The target is interleukin-1 family member 10 from Sorex.

Target sequence: MCSLPMARYYIIKDKDQKALYIRGDQLLAGNPETDNFCAEKICVLPNRELERTKFPIFLGTHGGSRCLACVKTEEGPSLQLEDVNIEDLYKGGEQTTRFTFFQKSLGSAFRLESAAWPGWFLCSPAKSQELVGLTQETEPSTLTEFYFEQSR

Starting nanobody (VHH), numbered sequentially along the chain: EVQLVESGGGLVQAGGSLRLSCAASGRTSDIYWMGWFRQAPGKERTFVARIEWDDGTTYYADSVKGRFTISRDNAKNTVYLQMNSLKPEDTAIYYCAATAWLDRGLLALYWGQGTQVTVSS

Structure prediction before any mutation:
């Protein structure tokens, strides 16, 4: 569990009310009422090294021991869980950009833009129990809008 | 919601000093930084200084480093900008800014109305 008093914890849901959860090394979205999982309480801390007016944040697991990272693959930017303590990212240092998202408000929802890959956004899968990823597209059916429910 | 009110601006001779204040009111318990930006006529708003609310770490624009000092009074939810060795190029409207966590959602940015600082030669 992240011990920093500035840390905030959220259950994150997409526009279809699917909640984000973790299984092994994968971040997934599913229906908590019908699927067998517990929603992850995502740990959020600000990136203090980037321009504050762009709302830069880190997203980690509840314990803070793994963080969402945007990394290059052969198929383009990809979302991965990396074994990094979110408190170490918060304290600053080298190579925090791949862990950084810019918060973009849209009414009561938020889009999360990768700092490492401008124009790429966190994206929930259309089908339940599939991977959360990154997308460049703003298709009519895209699930790039998320709701953050503060938790403990 | 957070409201920010600046004070302390005015006319001062080059080489002089001014102290700006910014008092925060409303839901201030979730502020995570406060700071100052400035806007000269015909220019875009630029960063001046900020202070982190959790550990007091300060950051300054290169143009003011060594001349300006940001500080805070947590009891009054107030930040101060001590401006020394003022130059005519410091002439601008100075805006207080803060980011705070929302009850529902993530972060919101708040701005004050601004206070004019004019440095005459």
């Amino acid at each position: 569990m992240c011990s920093l008093p500035m840390a905030r914890y959220y259950i994150i849901k997409d526009k279809d009310q699917k909640a984000l959860y973790i299984r092994g090394d994968q971040l997934l979205a599913g229906n908590p009422e019908t699927d067998n999982f517990c929603a992850e309480k995502i740990c959020v801390l600000p990136n203090r090294e980037l321009e504050r007016t762009k709302f830069p944040i880190f997203l980690g697991t509840h314990g803070g021991s793994r963080c969402l990272a945007c990394v290059k693959t052969e198929e383009g930017p990809s979302l991965q869980l990396e074994d990094v303590n979110i408190e170490d990212l918060y304290k600053g240092g080298e190579q925090t950009t791949r862990f950084t998202f810019f918060q973009k408000s849209l009414g009561s929802a938020f889009r999360l833009e990768s700092a490492a890959w401008p124009g790429w956004f966190l994206c929930s899968p259309a089908k339940s129990q599939e991977l959360v990823g990154l997308t460049q597209e703003t298709e009519p059916s895209t699930l790039t809008e998320f709701y953050f429910e503060q938790s403990r | 919601e957070v409201q920010l009110v600046e004070s302390g601006g005015g006319l001062v001779q080059a080489g002089g000093s001014l102290r700006l204040s910014c008092a925060a009111s409303g839901r201030t318990s979730d502020i995570y930084w406060m700071g100052w930006f400035r806007q000269a006529p015909g220019k875009e708003r630029t960063f001046v200084a900020r202070i982190e609310w959790d550990d007091g770490t300060t950051y300054y624009a290169d143009s003011v480093k060594g001349r300006f000092t940001i500080s805070r009074d947590n009891a009054k939810n107030t930040v101060y900008l001590q401006m020394n060795s003022l130059k005519p190029e410091d002439t601008a409207i100075y805006y207080c800014a803060a980011t705070a966590w929302l009850d529902r959602g993530l972060l919101a940015l708040y701005w004050g109305q601004g206070t004019q600082v004019t440095v005459s030669s």

All structures and binding effects described here are predicted by computation, and none has been measured.

The first candidate carries L109W in the binder's CDR3, and predicted binding to the target gets much worse. The original leucine rests against target T53 and F55. With tryptophan, the complex cannot be modelled reliably, so it is only an inference that the large ring does not fit. The starting design remains the parent sequence.

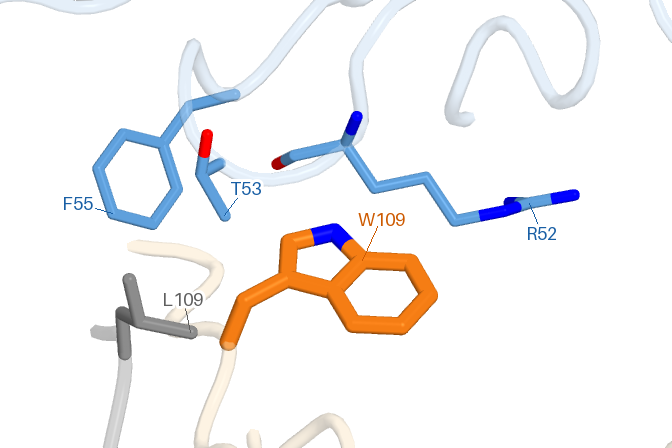
L109W beside target R52, T53 and F55, with the old side chain in gray, the new one in orange and target residues in blue. The close-ups each come from a single predicted structure, whose polar contacts are dashed; the description keeps to bonds found in a majority of the models.

The consequence of D54R, in CDR2, is a large predicted loss in complex formation. The aspartate forms a salt bridge with target R48, hydrogen-bonds to Y90 and touches M6. No dependable structure emerges for the mutant, but a positive charge here would probably repel R48 rather than pair with it.

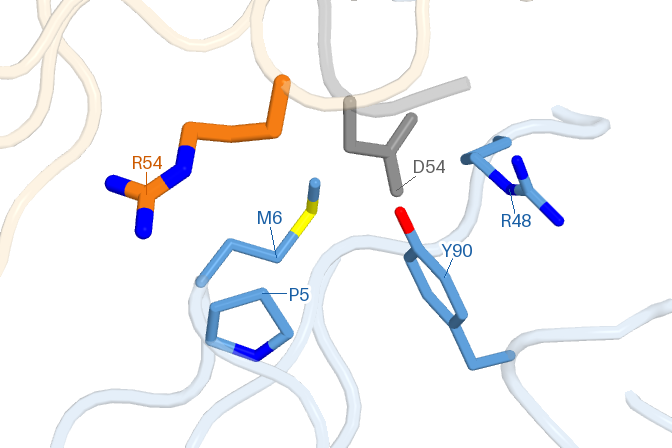
D54R with target M6, R48 and Y90.

E52W, also in CDR2, is likely to be detrimental to binding relative to the parent sequence. Binder E52 lies against target R48 and pairs its charge with target R52. The mutant's placement is uncertain, although tryptophan cannot supply that salt bridge, which may account for the decline. The glutamate stays.

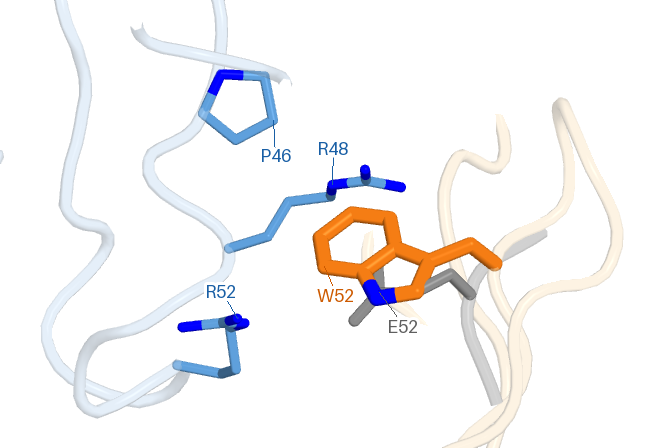
E52W near target P46, R48 and R52.

Owing to T99Q and L107F together, both in CDR3, the modelled complex strengthens. T99 only grazes target R52 and F55, whereas Q99 hydrogen-bonds to R52, including its backbone, and leans on F55. F107 keeps the leucine's contact with target F55 and adds I57, but lacks its backbone hydrogen bond to target Q103.

Elsewhere, binder Y59 engages target R48 and E49, binder W101 hydrogen-bonds to target Y10, and binder Y32 lets go of target P46 and R52. A longer polar side chain and a broader hydrophobic one could each help, so neither takes the credit alone. Both mutations enter the parent sequence.

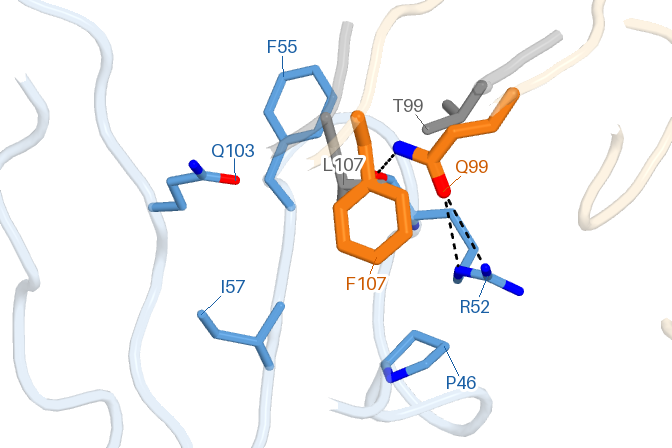
T99Q and L107F with target P46, R52, F55, I57 and Q103.

When it comes to the CDR3 pair D103T and L106W, predicted binding gets much worse. Binder position 103 stays at the fringe of the interface. At 106, tryptophan retains target Y10 and Q103 but exchanges F148 for V44 and I57, while binder W101 loses target Q150. The larger ring may sit poorly in the leucine's place, though the effects of the two mutations cannot be separated. Neither is kept.

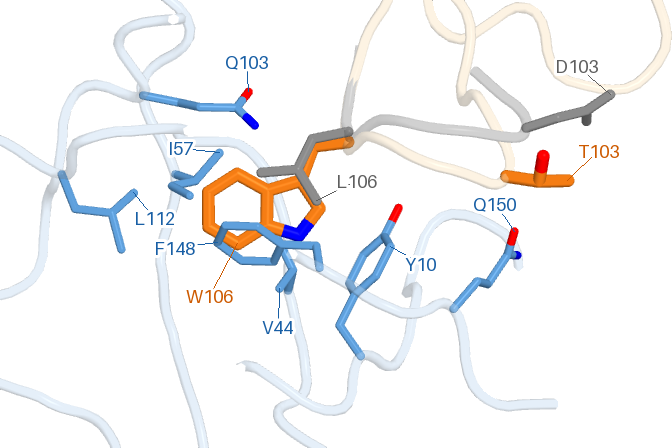
D103T and L106W with target Y10, V44, I57, Q103, F148 and Q150.

D103L alone makes essentially no difference to predicted complex formation. The aspartate skims target Q150, and the leucine makes only glancing contact with Y10, F148 and Q150. A hydrophobic group presumably earns little when so little of it is buried against the target. The parent sequence is unchanged.

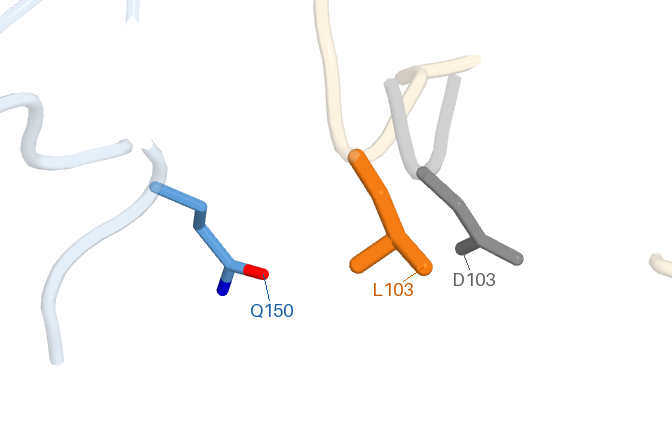
D103L beside target Q150.

G105K with L109V, both in CDR3, is expected to be highly detrimental to binding. Lysine, like the glycine before it, scarcely meets target Y10 and F110. Valine touches target T53 and F55, where the leucine in this parent touches T53. Meanwhile, binder Q99 loses target F55, and binder W101 loses its hydrogen bond to target Y10. These changes suggest a disturbed loop, for which either mutation could be responsible, and both are dropped.

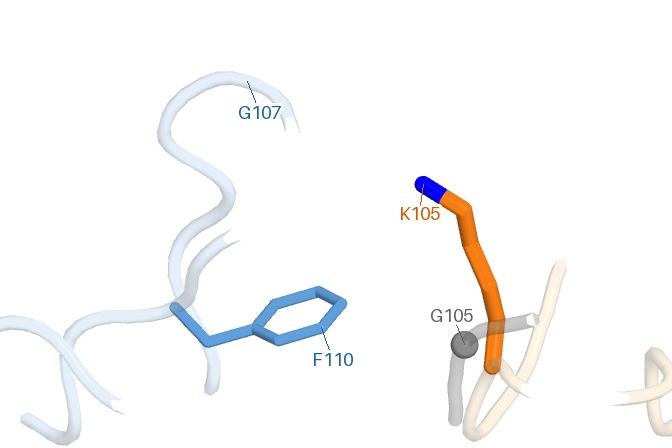
G105K near target G107 and F110.

With D54N in CDR2, the modelled complex weakens greatly. Asparagine preserves the contact with target M6 and the hydrogen bond to Y90, but the salt bridge to R48 disappears, as does the bond from binder Y59 to target E49. Because the amide has nearly the shape of the acid, this result and D54R together point to negative charge as the important property. D54 is retained.

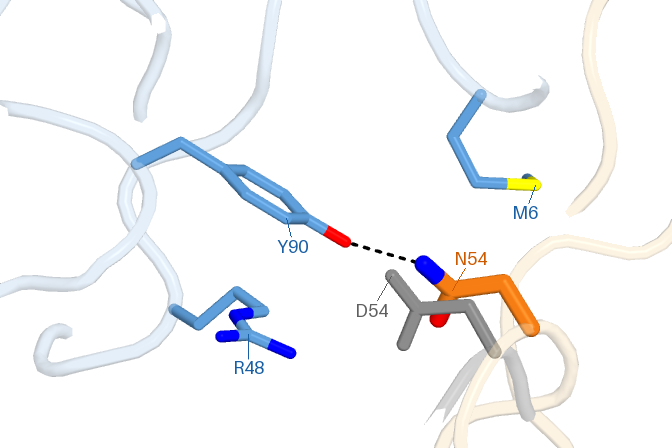
D54N with target M6, R48 and Y90.

Now, when it comes to Y32V in CDR1, predicted binding gets much better. The tyrosine lies against target M6 and R8 and hydrogen-bonds to the M6 backbone; valine keeps only the nonpolar contact with M6. Binder W101 gains target V44 while giving up Q150 and its hydrogen bond to Y10, and binder F107 gains a backbone hydrogen bond to target Q103. The local contacts do not explain the improvement, but a smaller residue may let CDR3 settle more favorably. V32 joins the parent sequence.

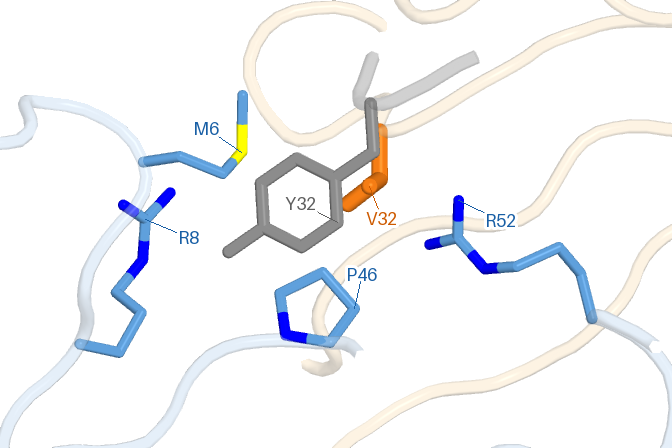
Y32V with target M6, R8, P46 and R52.

For L109I in CDR3, the computed consequence is a loss in complex formation. Leucine spans target T53 and F55, whereas isoleucine reaches only F55. The two side chains are isomers, so shape appears to matter as well as hydrophobicity, in keeping with the poorer tryptophan and valine candidates. L109 stays.

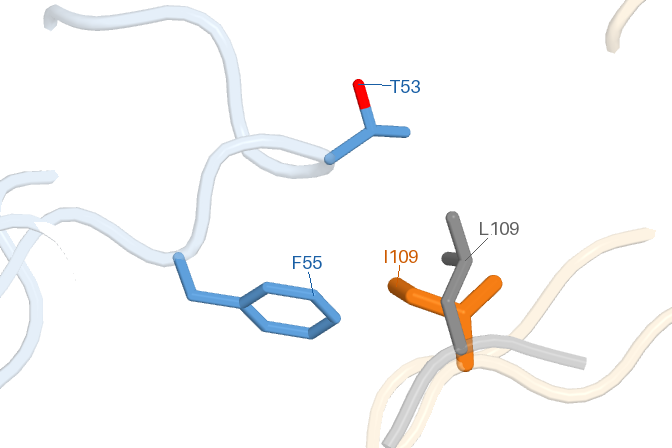
L109I beside target T53 and F55.

Relative to the parent sequence, the CDR3 mutation W101F is predicted to harm binding. Tryptophan covers target R8, Y10 and V44. Phenylalanine holds on to R8 and picks up M6, but leaves Y10 and V44. The broader indole ring seems better able to span this stretch of the target's strands, and it is retained.

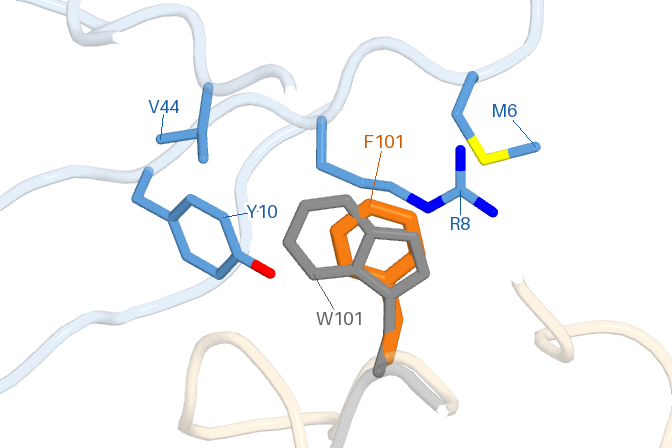
W101F with target M6, R8, Y10 and V44.

Owing to L106F in CDR3, the predicted complex weakens sharply. Leucine nestles among target Y10, V44, Q103, F110 and F148, of which phenylalanine keeps only Q103 and F110. Neighboring binder F107 also loses its backbone bond to target Q103. As with the candidate containing L106W, a rigid aromatic ring probably fits this largely hydrophobic pocket less well than leucine, which remains in place.

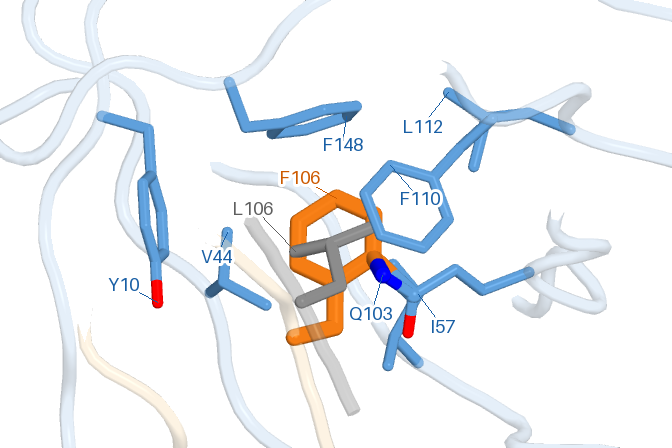
L106F among target Y10, V44, Q103, F110 and F148.

With S29F in CDR1 and W101F in CDR3, computed binding gets worse. Neither residue at 29 makes lasting contact with the target, and F101 again trades target Y10 and V44 for M6. Binder W111 gains target T53, but binder D30 loses its salt bridge to target R8, and binder F107 loses target P46. W101F is unfavorable alone, and adding S29F does not rescue it. The pair is set aside.

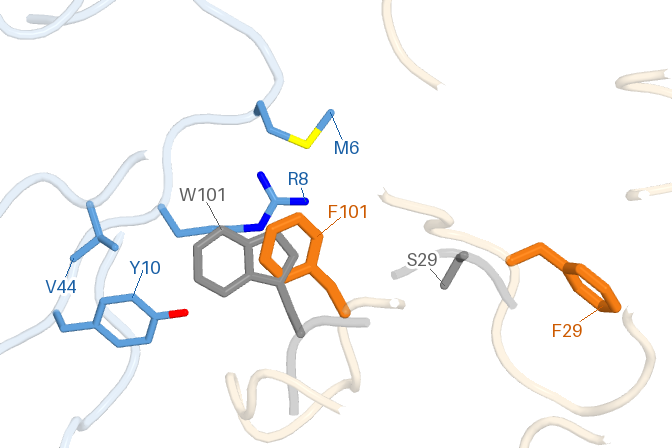
S29F and W101F, with target M6, R8, Y10 and V44.

D103Q in the binder's CDR3 brings a predicted gain in complex formation. Both aspartate and glutamine merely brush target Q150, so the contacts offer no explanation. Removing the charge is unlikely to be the whole story, since leucine did the same without benefit in an earlier parent. The glutamine is carried forward.

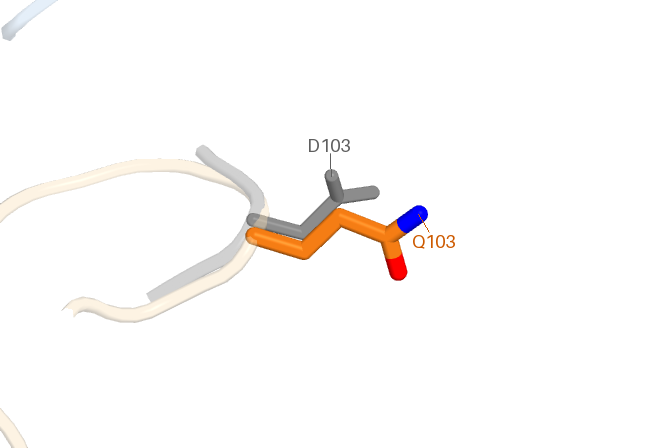
D103Q on the binder, with no target residue near enough to be drawn.

F107A in CDR3 is expected to be strongly detrimental to binding. The phenylalanine ring lies across target P46, F55 and I57. Alanine maintains the F55 contact and the backbone bond to target Q103 but falls short of P46 and I57, and binder Y59 loses its bond to target E49. Since leucine also lacks those contacts, broad coverage of this hydrophobic patch appears valuable. F107 is kept.

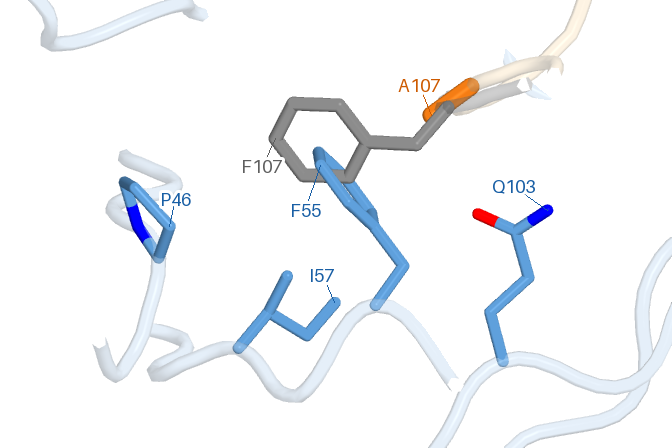
F107A with target P46, F55, I57 and Q103.

As a result of G105N in CDR3, the modelled complex becomes far weaker. Glycine makes a backbone hydrogen bond to target Y10, which asparagine gives up while pressing against target F110. Binder L102 and L106 both lose F110, and binder F107 loses its backbone bond to target Q103. Taken with the candidate containing G105K, this suggests that a side chain here interferes with how the loop seats. The glycine stays.

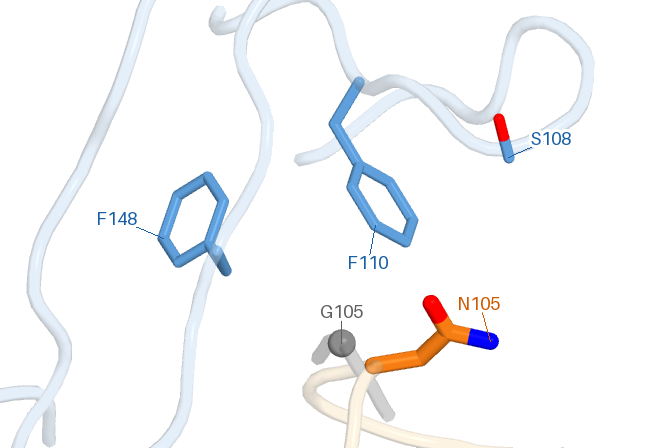
G105N near target S108, F110 and F148.

The best design overall combines Y32V, T99Q, D103Q and L107F. It is predicted to bind far better than the starting nanobody, and its interface is modelled with confidence.

Final sequence: EVQLVESGGGLVQAGGSLRLSCAASGRTSDIVWMGWFRQAPGKERTFVARIEWDDGTTYYADSVKGRFTISRDNAKNTVYLQMNSLKPEDTAIYYCAAQAWLQRGLFALYWGQGTQVTVSS

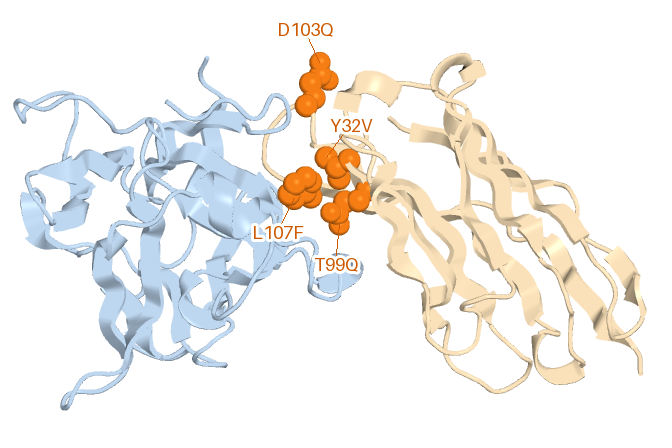
The whole final complex, with the target in pale blue, the binder in pale orange and the side chains that differ from the start as orange spheres.

The predictions favor a binder that meets this target's arginines with acidic residues. Binder D54 pairs with target R48 and binder E52 with target R52, and the case for charge is clearest at 54, where even asparagine is costly. Binder D55 and D30 also form salt bridges, to target R48 and R8 respectively, although neither is tested by mutation.

On the target's hydrophobic surface, the predictions favor closely fitted CDR3 side chains: tryptophan at 101 across target R8, Y10 and V44; leucine at 106 among Y10, V44, F110 and F148; phenylalanine at 107 over P46, F55 and I57; and leucine at 109 against T53 and F55. Glycine at 105 appears to let the loop's backbone bond to the target. Around this core, the binder fares better with a compact valine at 32 and glutamine at 103, while glutamine at 99 is supported only in combination with F107.

The changes to avoid, by these predictions, are removing the acids at binder positions 52 and 54, shrinking the rings at 101 and 107, adding a side chain at 105, putting an aromatic ring at 106, and enlarging or rebranching the leucine at 109.